Designing a nanobody against a ribonuclease P protein

A surface crowded with charged and polar side chains poses a chemical problem: water already suits it, and a binder must make up for every interaction with water that it displaces. Such a surface is the site here, on the protein component of ribonuclease P from Cyanophyceae.

The target sequence is: MALPKRHRLTRNRDFVAVRRLGQRASSAVLRAGVRPRNSNGGRLPSRFGITVSQKVSKRAVVRNRLKRRVSAAIQALLPRLKNDLDVVIVLRSAAIQCDYEQLLQQLKQLLLELEVLNGDP

The starting nanobody is: QVQLVESGGGLVQAGGSLRLSCGASGTVFNILRMGWYRQASGKQRELVASIWSDGYKDYADSVKGRFTISRDNAKNTVYLQMNSLKPEDTAVYYCKALLLVDDWTHSYWGQGTQVTVSS

Modelled complex:
């Protein structure tokens, strides 16, 4: 299931800003980066960009399946997201071997570390 | 490689002010973010304020309008001006710095400084 448009990071300059100026965290399965988006005092939805390189798989079907799994995991976490952030998620080769629940837990751990999620009550 | 030294904590009456400072020393390159977290007794450590390398400032909702973060880039020092202090601001305040080293972000923490606000 695709992320709602308001939560999608699409412009290359925004990906570059997260890569160059963002806080980073990683696991064996995922890398993630985060930085504030310019909201000018407003509360804007946080946005996500998901990338899978050809080094992970040369097959587009595989890369798109992984993107869809991560998008679904992000959607499960939407109620817990903080606002006003740009987040980039990069899948690593080990992600091919993960099922949805494993990806969700790995993503949740990284997003908590990066302060993208509100903490567990 | 990097050491953070906090100062400026102490005891103050409600309504009073304190200014915290945190100097970074050692192999200090490519600081992405510096800021302050606090931990009250029995509670989780929480973000208070931070300043990113491009000057963007974050504040917890509970301190907006009362606390001001600033940075002296020449000294690698961050300051937290705390005005209109309340008893609920009582906590150990920790400095945190995020550095980009090679392709990784590394976190460094200070030892903490106690802030106690009496009514």
């Amino acid at each position: 299931m695709a992320l709602p448009k308001r939560h999608r990071l699409t412009r290359n300059r925004d990906f570059v800003a997260v890569r160059r100026l963002g806080q980073r965290a990683s696991s064996a399965v995922l890398r993630a980066g985060v930085r504030p988006r310019n909201s000018n005092g407003g509360r804007l939805p946080s946005r996500f960009g998901i990338t899978v390189s050809q080094k992970v798989s040369k097959r587009a079907v595989v890369r798109n399946r992984l993107k869809r799994r991560v998008s679904a995991a992000i959607q499960a976490l939407l109620p817990r997201l903080k606002n006003d952030l740009d987040v980039v998620i990069v899948l690593r080769s080990a992600a091919i071997q993960c099922d949805y629940e494993q990806l969700l837990q790995q993503l949740k751990q990284l997003l908590l570390e990066l302060e993208v999620l509100n903490g567990d009550p | 490689q990097v050491q953070l030294v906090e100062s400026g904590g102490g005891l103050v009456q409600a309504g009073g002010s304190l200014r915290l400072s945190c100097g970074a020393s050692g192999t200090v390159f490519n600081i992405l973010r510096m800021g302050w977290y606090r931990q009250a007794s029995g509670k989780q450590r929480e973000l208070v304020a931070s300043i990113w390398s491009d000057g963007y400032k974050d504040y917890a909702d509970s301190v907006k309008g009362r606390f001001t973060i600033s940075r002296d880039n020449a000294k690698n020092t961050v300051y937290l001006q705390m005005n209109s202090l309340k008893p609920e601001d009582t906590a150990v305040y920790y400095c945190k710095a995020l550095l980009l080293v090679d392709d990784w972000t590394h976190s460094y923490w200070g030892q903490g400084t106690q802030v106690t606000v009496s009514s």

All structures and outcomes here are model predictions, so experiments might show something different. Residues are numbered sequentially along each chain, without an antibody numbering scheme. Every mutation is in the nanobody, and each design is compared with the parent sequence, meaning the best design so far.

In the computational model, do R to K at position 33, D to N at position 54 and L to I at position 100 tighten or loosen the complex? They tighten it greatly. The starting nanobody cannot be placed reliably on the target, but this design can. K33 in CDR1 forms a hydrogen bond with target Q23 and a salt bridge with target E115, I100 in CDR3 rests against target L21, and N54 in CDR2 grazes target P36, R37 and N38. No single mutation can take the credit, and all three pass into the parent sequence.

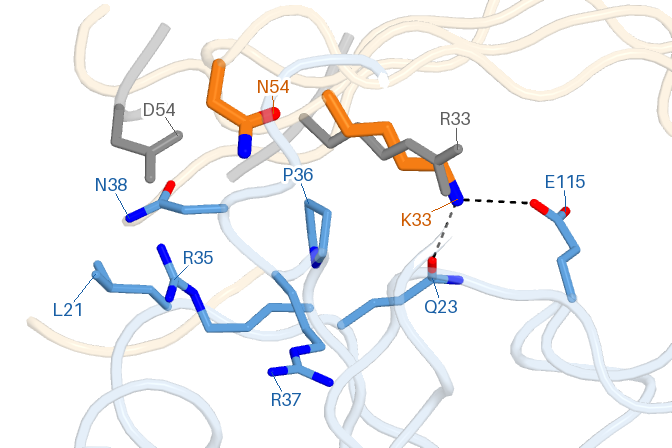
R to K at position 33 and D to N at position 54, with old side chains gray, new ones orange, and target residues including Q23, P36 and E115 blue. In every panel, a dashed line is a polar contact in that particular model; a bond that most other predictions lack is treated as absent in the text.

What consequence do L to W at position 32 and Y to F at position 56 have for binding? Predicted binding becomes much weaker, with no dependable placement. In the parent, L32 touches target L21, while Y56 lies against target P36, D84 and L85 and hydrogen-bonds to the backbone of target N83. Phenylalanine lacks the hydroxyl for that bond and tryptophan may crowd position 32, so either could be responsible.

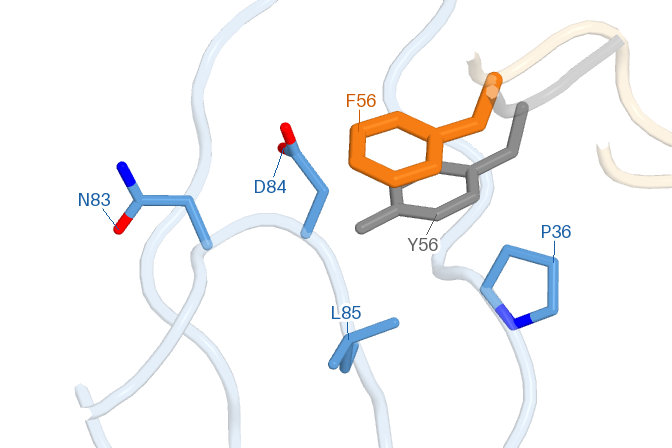
Y to F at position 56, beside target P36, N83, D84 and L85.

Is the design with W to M at position 52 and T to S at position 105 predicted to be the better binder? No, it is predicted far worse, and its position is uncertain. The parent's W52 lies against target R35 and P36, and its T105 hydrogen-bonds to the backbone of target G22. Serine keeps a hydroxyl, so the lost aromatic ring seems the likelier cause.

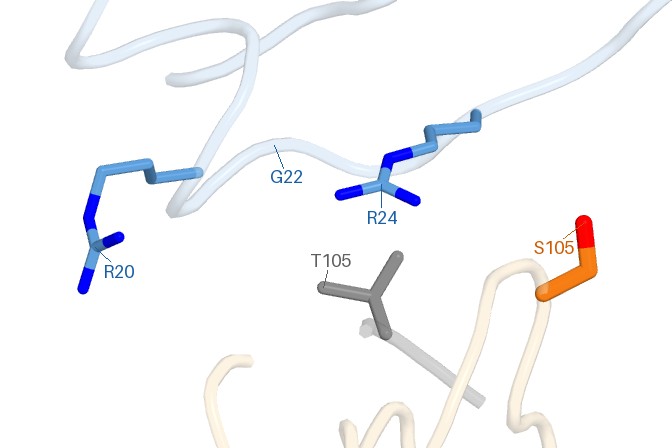
T to S at position 105, overlaid on the parent's pose near target R20, G22 and R24.

Does Y to W at position 56 tighten or loosen the modelled complex? It loosens it greatly, leaving no clear binding mode. Tryptophan is also aromatic, but it is larger and carries its hydrogen-bond donor elsewhere. It probably cannot match tyrosine in both fitting against target P36, D84 and L85 and reaching the target's N83 backbone.

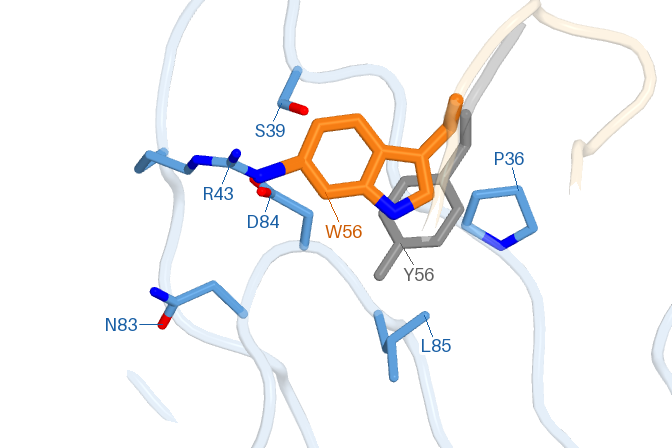
Y to W at position 56, with target residues including P36, N83, D84 and L85.

What happens to binding with D to V at position 58, I to T at position 100 and D to P at position 103? It is predicted to become much weaker. Position 58 loses its salt bridge and packing with target K82. Position 100 leaves target L21 and only brushes target R20 and R24, and the nanobody's Y37 loses contact with target E115. P103 gains a backbone hydrogen bond to target R24, which D103 hardly reaches. Apparently neither that bond nor removing a negative charge near target E115 repays the losses.

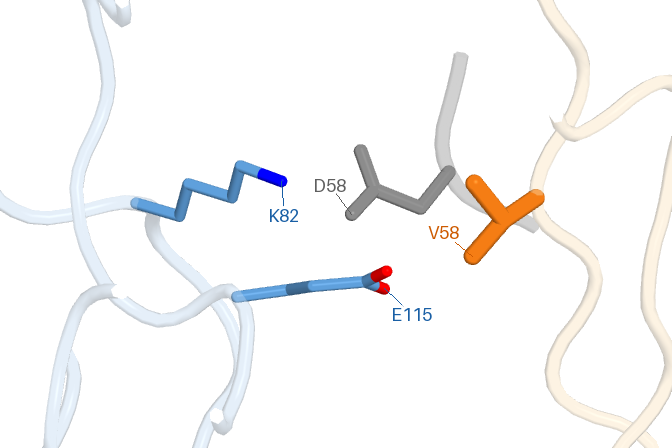
D to V at position 58, with target K82 and E115.

Is the design with L to S at position 32 and Y to A at position 56 expected to bind better? No, far worse. S32 trades packing against target L21 for a hydrogen bond to its backbone. A56 still touches target P36 but loses target N83, D84 and L85. CDR3 gains contacts, including a salt bridge from D103 to target R20, yet these seem a poor substitute for what the two larger side chains provide.

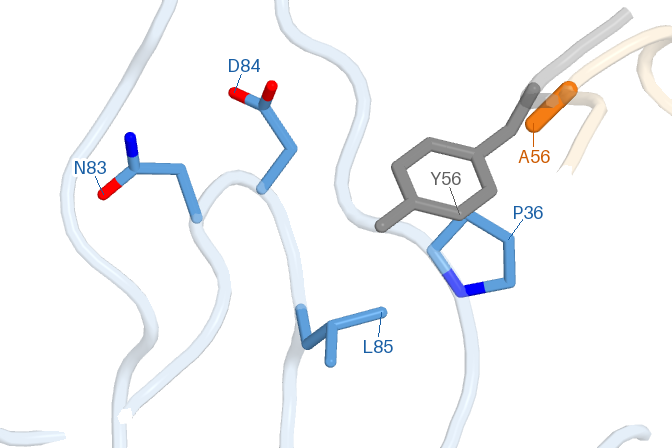
Y to A at position 56, beside target P36, N83, D84 and L85.

In the model, do N to T at position 54 and Y to G at position 56 tighten or loosen the complex? They loosen it greatly, and no reliable arrangement emerges. The parent's N54 only skims target P36, R37 and N38, so suspicion falls mainly on removing the ring and hydroxyl of the nanobody's Y56.

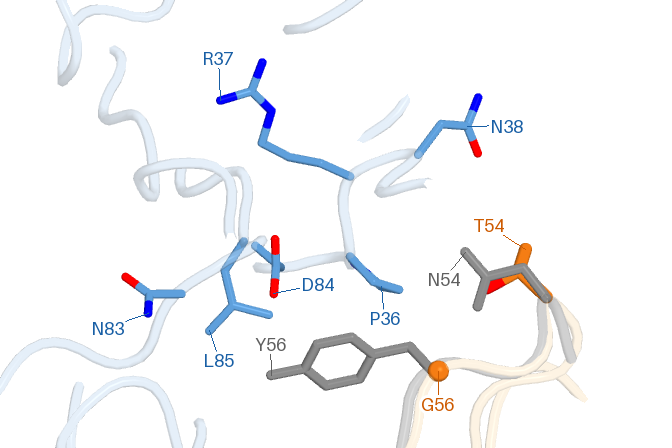
Y to G at position 56 and N to T at position 54, overlaid on the parent's pose near target P36, N38, N83 and D84.

How do L to V at position 32, K to A at position 33 and D to E at position 58 affect binding? Computed binding becomes much weaker, and the new contacts cannot be assigned. Alanine cannot reproduce the bonds from K33 to target Q23 and E115. Valine also shortens the side chain facing target L21, and glutamate lengthens the one paired with target K82, so several explanations remain open.

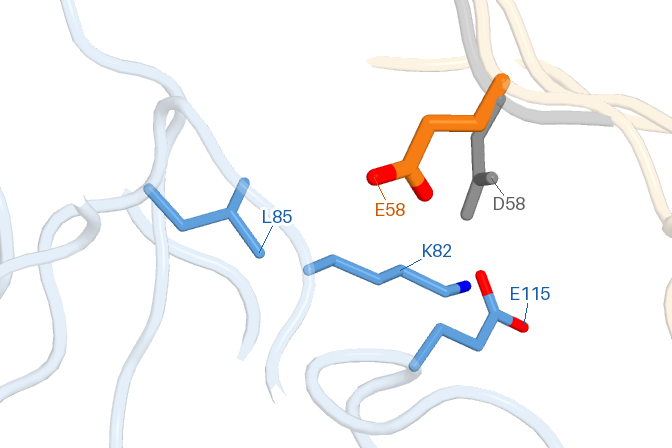
D to E at position 58, overlaid on the parent's pose with target K82, L85 and E115.

Is the design with D to Q at position 58 and L to R at position 98 predicted to be the better binder? No, it is predicted far worse, without a trustworthy placement. Glutamine removes the charge that pairs with target K82. Arginine puts a long, charged side chain where leucine sits against target Q23, which may be costly to bury.

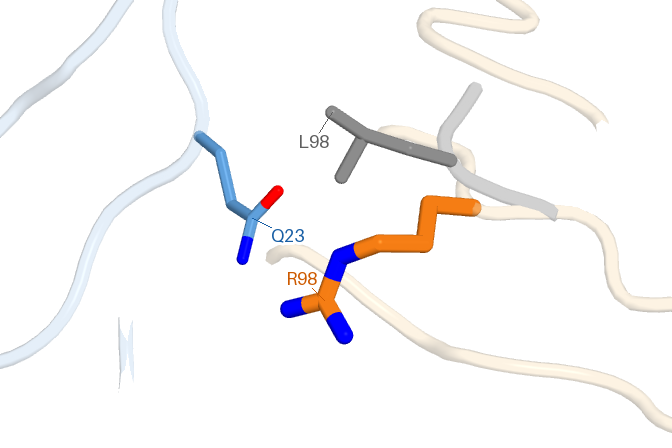
L to R at position 98, beside target Q23.

Do W to R at position 52, L to S at position 98 and D to E at position 103 tighten or loosen the modelled complex? They loosen it greatly, leaving its geometry uncertain. The parent's D103 has only glancing contact with target R20 and R24, so the other mutations seem more important. R52 would bring positive charge toward target R35, and S98 offers target Q23 less packing surface.

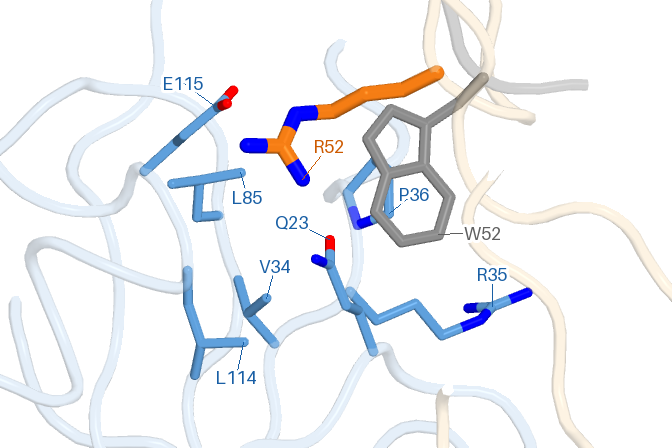
W to R at position 52, with target residues including V34, R35 and P36.

What consequence do S to G at position 50 and W to I at position 104 have for binding? Predicted binding becomes much weaker, with no convincing docking. In the parent, S50 just reaches target E115 and W104 lies against target R24. Aromatic rings pair well with arginine, and glycine can make a strand less stable, so either mutation may contribute.

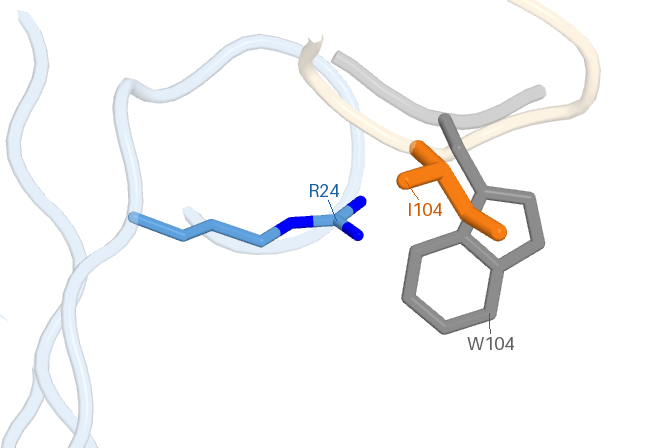
W to I at position 104, overlaid on the parent's pose beside target R24.

Is the design with L to I at position 32 and L to V at position 98 expected to bind better? Yes, it is predicted better. Position 32 shifts from target L21 to target Q23, and V98 keeps its predecessor's contact with that glutamine. Elsewhere, W52 gains packing with target V34, and T105 gains a hydrogen bond to the backbone of target R24. The beta-branched side chains may let neighboring loops settle more closely, though their separate effects are unknown. Both mutations join the parent sequence.

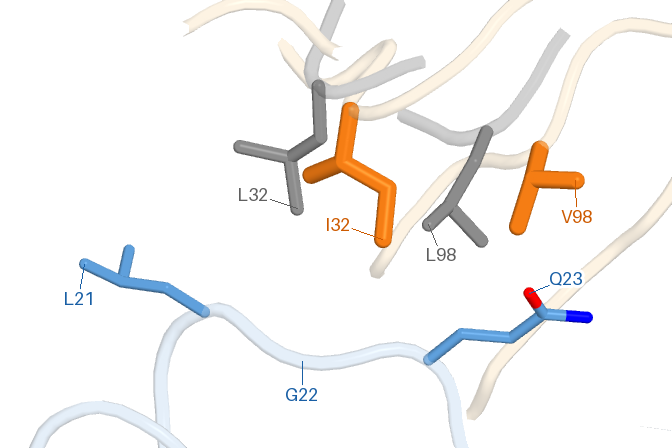
L to I at position 32 and L to V at position 98, with target L21, G22 and Q23.

In the model, do N to F at position 54 and D to G at position 58 tighten or loosen the complex? They loosen it greatly. F54 turns a marginal contact into packing against target R35 and P36, and I100 gains target R24. However, G58 loses the salt bridge and packing with target K82, and W52 loses target V34. These losses plausibly outweigh the added surface.

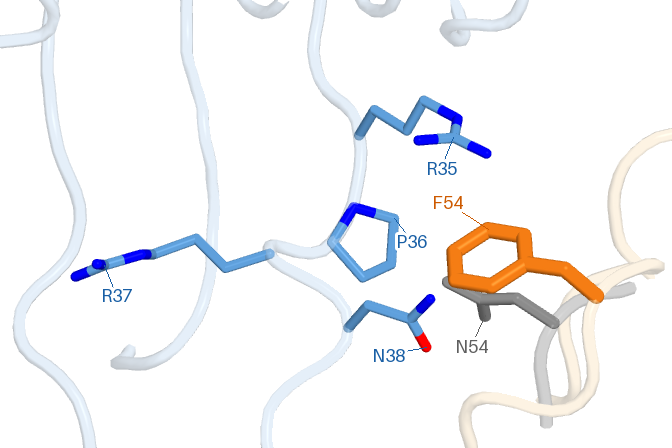
N to F at position 54, beside target R35, P36, R37 and N38.

What does I to F at position 32 do to binding? Predicted binding becomes much weaker. F32 keeps target Q23 and adds target G22, while W52 and N54 also gain contacts. I100, however, moves from target L21 to target Q23. The contacts do not clearly explain so large a drop, although the ring may disturb the hydrophobic pairing of I100 with target L21.

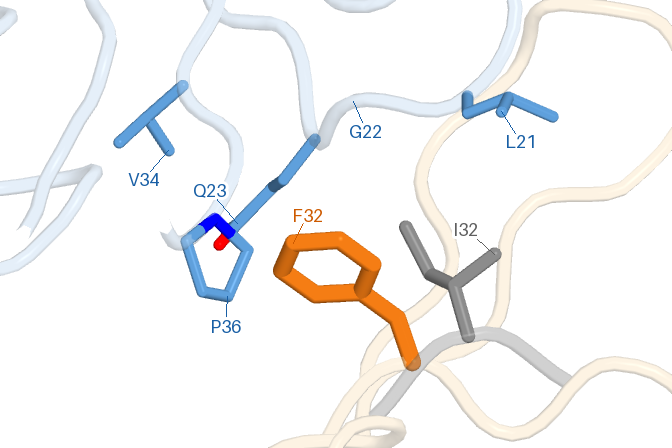
I to F at position 32, with target residues including L21, G22 and Q23.

Is the design with Y to G at position 56 predicted to be the better binder? No, it is predicted far worse. Tyrosine's packing against target P36 and D84 disappears, along with its hydrogen bond to the target's N83 backbone, and glycine makes no lasting contact. With nothing else mutated, this supports a central role for the tyrosine.

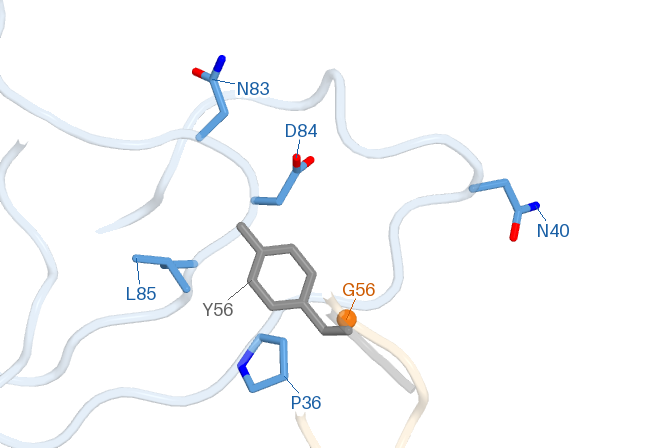
Y to G at position 56, with target residues including P36, N83 and D84.

Does W to E at position 52 tighten or loosen the computed complex? It loosens it greatly, and the nanobody can no longer be placed with confidence. The parent's tryptophan spans target V34, R35 and P36. Glutamate could in principle pair with that arginine, but this position appears to need a broad ring more than an opposite charge.

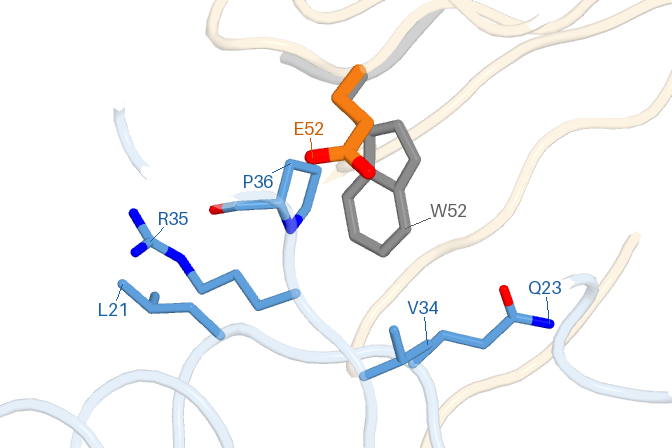
W to E at position 52, overlaid on the parent's pose near target V34, R35 and P36.

What consequence does S to D at position 53 have for binding? Predicted binding becomes stronger. Serine has no consistent contact here, whereas aspartate forms a salt bridge with target R35. The gain probably comes from adding a complementary charge at an unused position while the neighboring W52 keeps its packing. The mutation is carried forward.

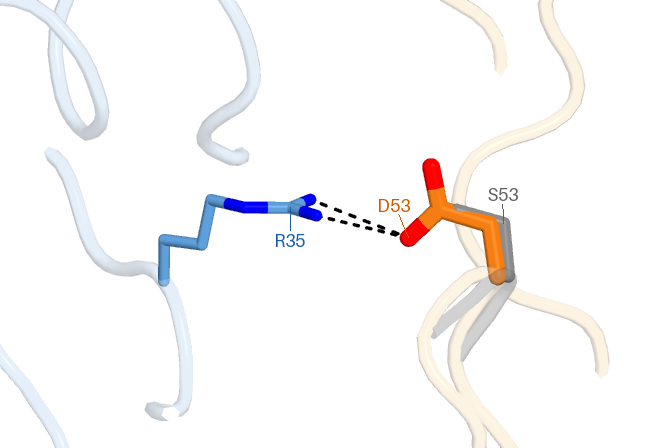
S to D at position 53, beside target R35.

This last design is the best overall and is predicted to bind far better than the start. It carries K33, N54 and I100 from the first design, followed by I32 and V98, and then D53, and its interface is modelled with confidence.

Its sequence is: QVQLVESGGGLVQAGGSLRLSCGASGTVFNIIKMGWYRQASGKQRELVASIWDNGYKDYADSVKGRFTISRDNAKNTVYLQMNSLKPEDTAVYYCKAVLIVDDWTHSYWGQGTQVTVSS

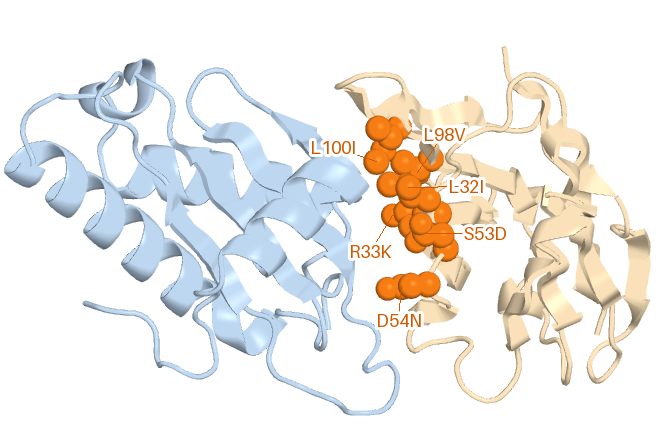
The whole final complex, with the target pale blue, the nanobody pale orange, and side chains that differ from the start as orange spheres.

Against this target, the predictions favor two aromatic anchors in CDR2. Tryptophan at position 52 covers target V34, R35 and P36, while tyrosine at position 56 meets target P36, D84 and L85 and bonds to the target's N83 backbone. Every design replacing either fares far worse, including those with no other mutation.

Around these anchors, the predictions favor complementary charges: K33 for target E115, D53 for target R35 and D58 for target K82. Only D53 is tested alone. The nanobody's framework residues Y37 and L47 also meet target E115, and its N54 hydrogen-bonds to the backbone of target P36. Along target L21 to R24, the preference is for compact aliphatic side chains at nanobody positions 32, 98 and 100, supported by hydrogen bonds from D103 and T105 to target R24.

The predictions argue against a bulky ring at position 32, against replacing either aromatic anchor, and against giving up a salt bridge for extra contact elsewhere. They favor small adjustments of shape, and charge added where it leaves existing packing intact.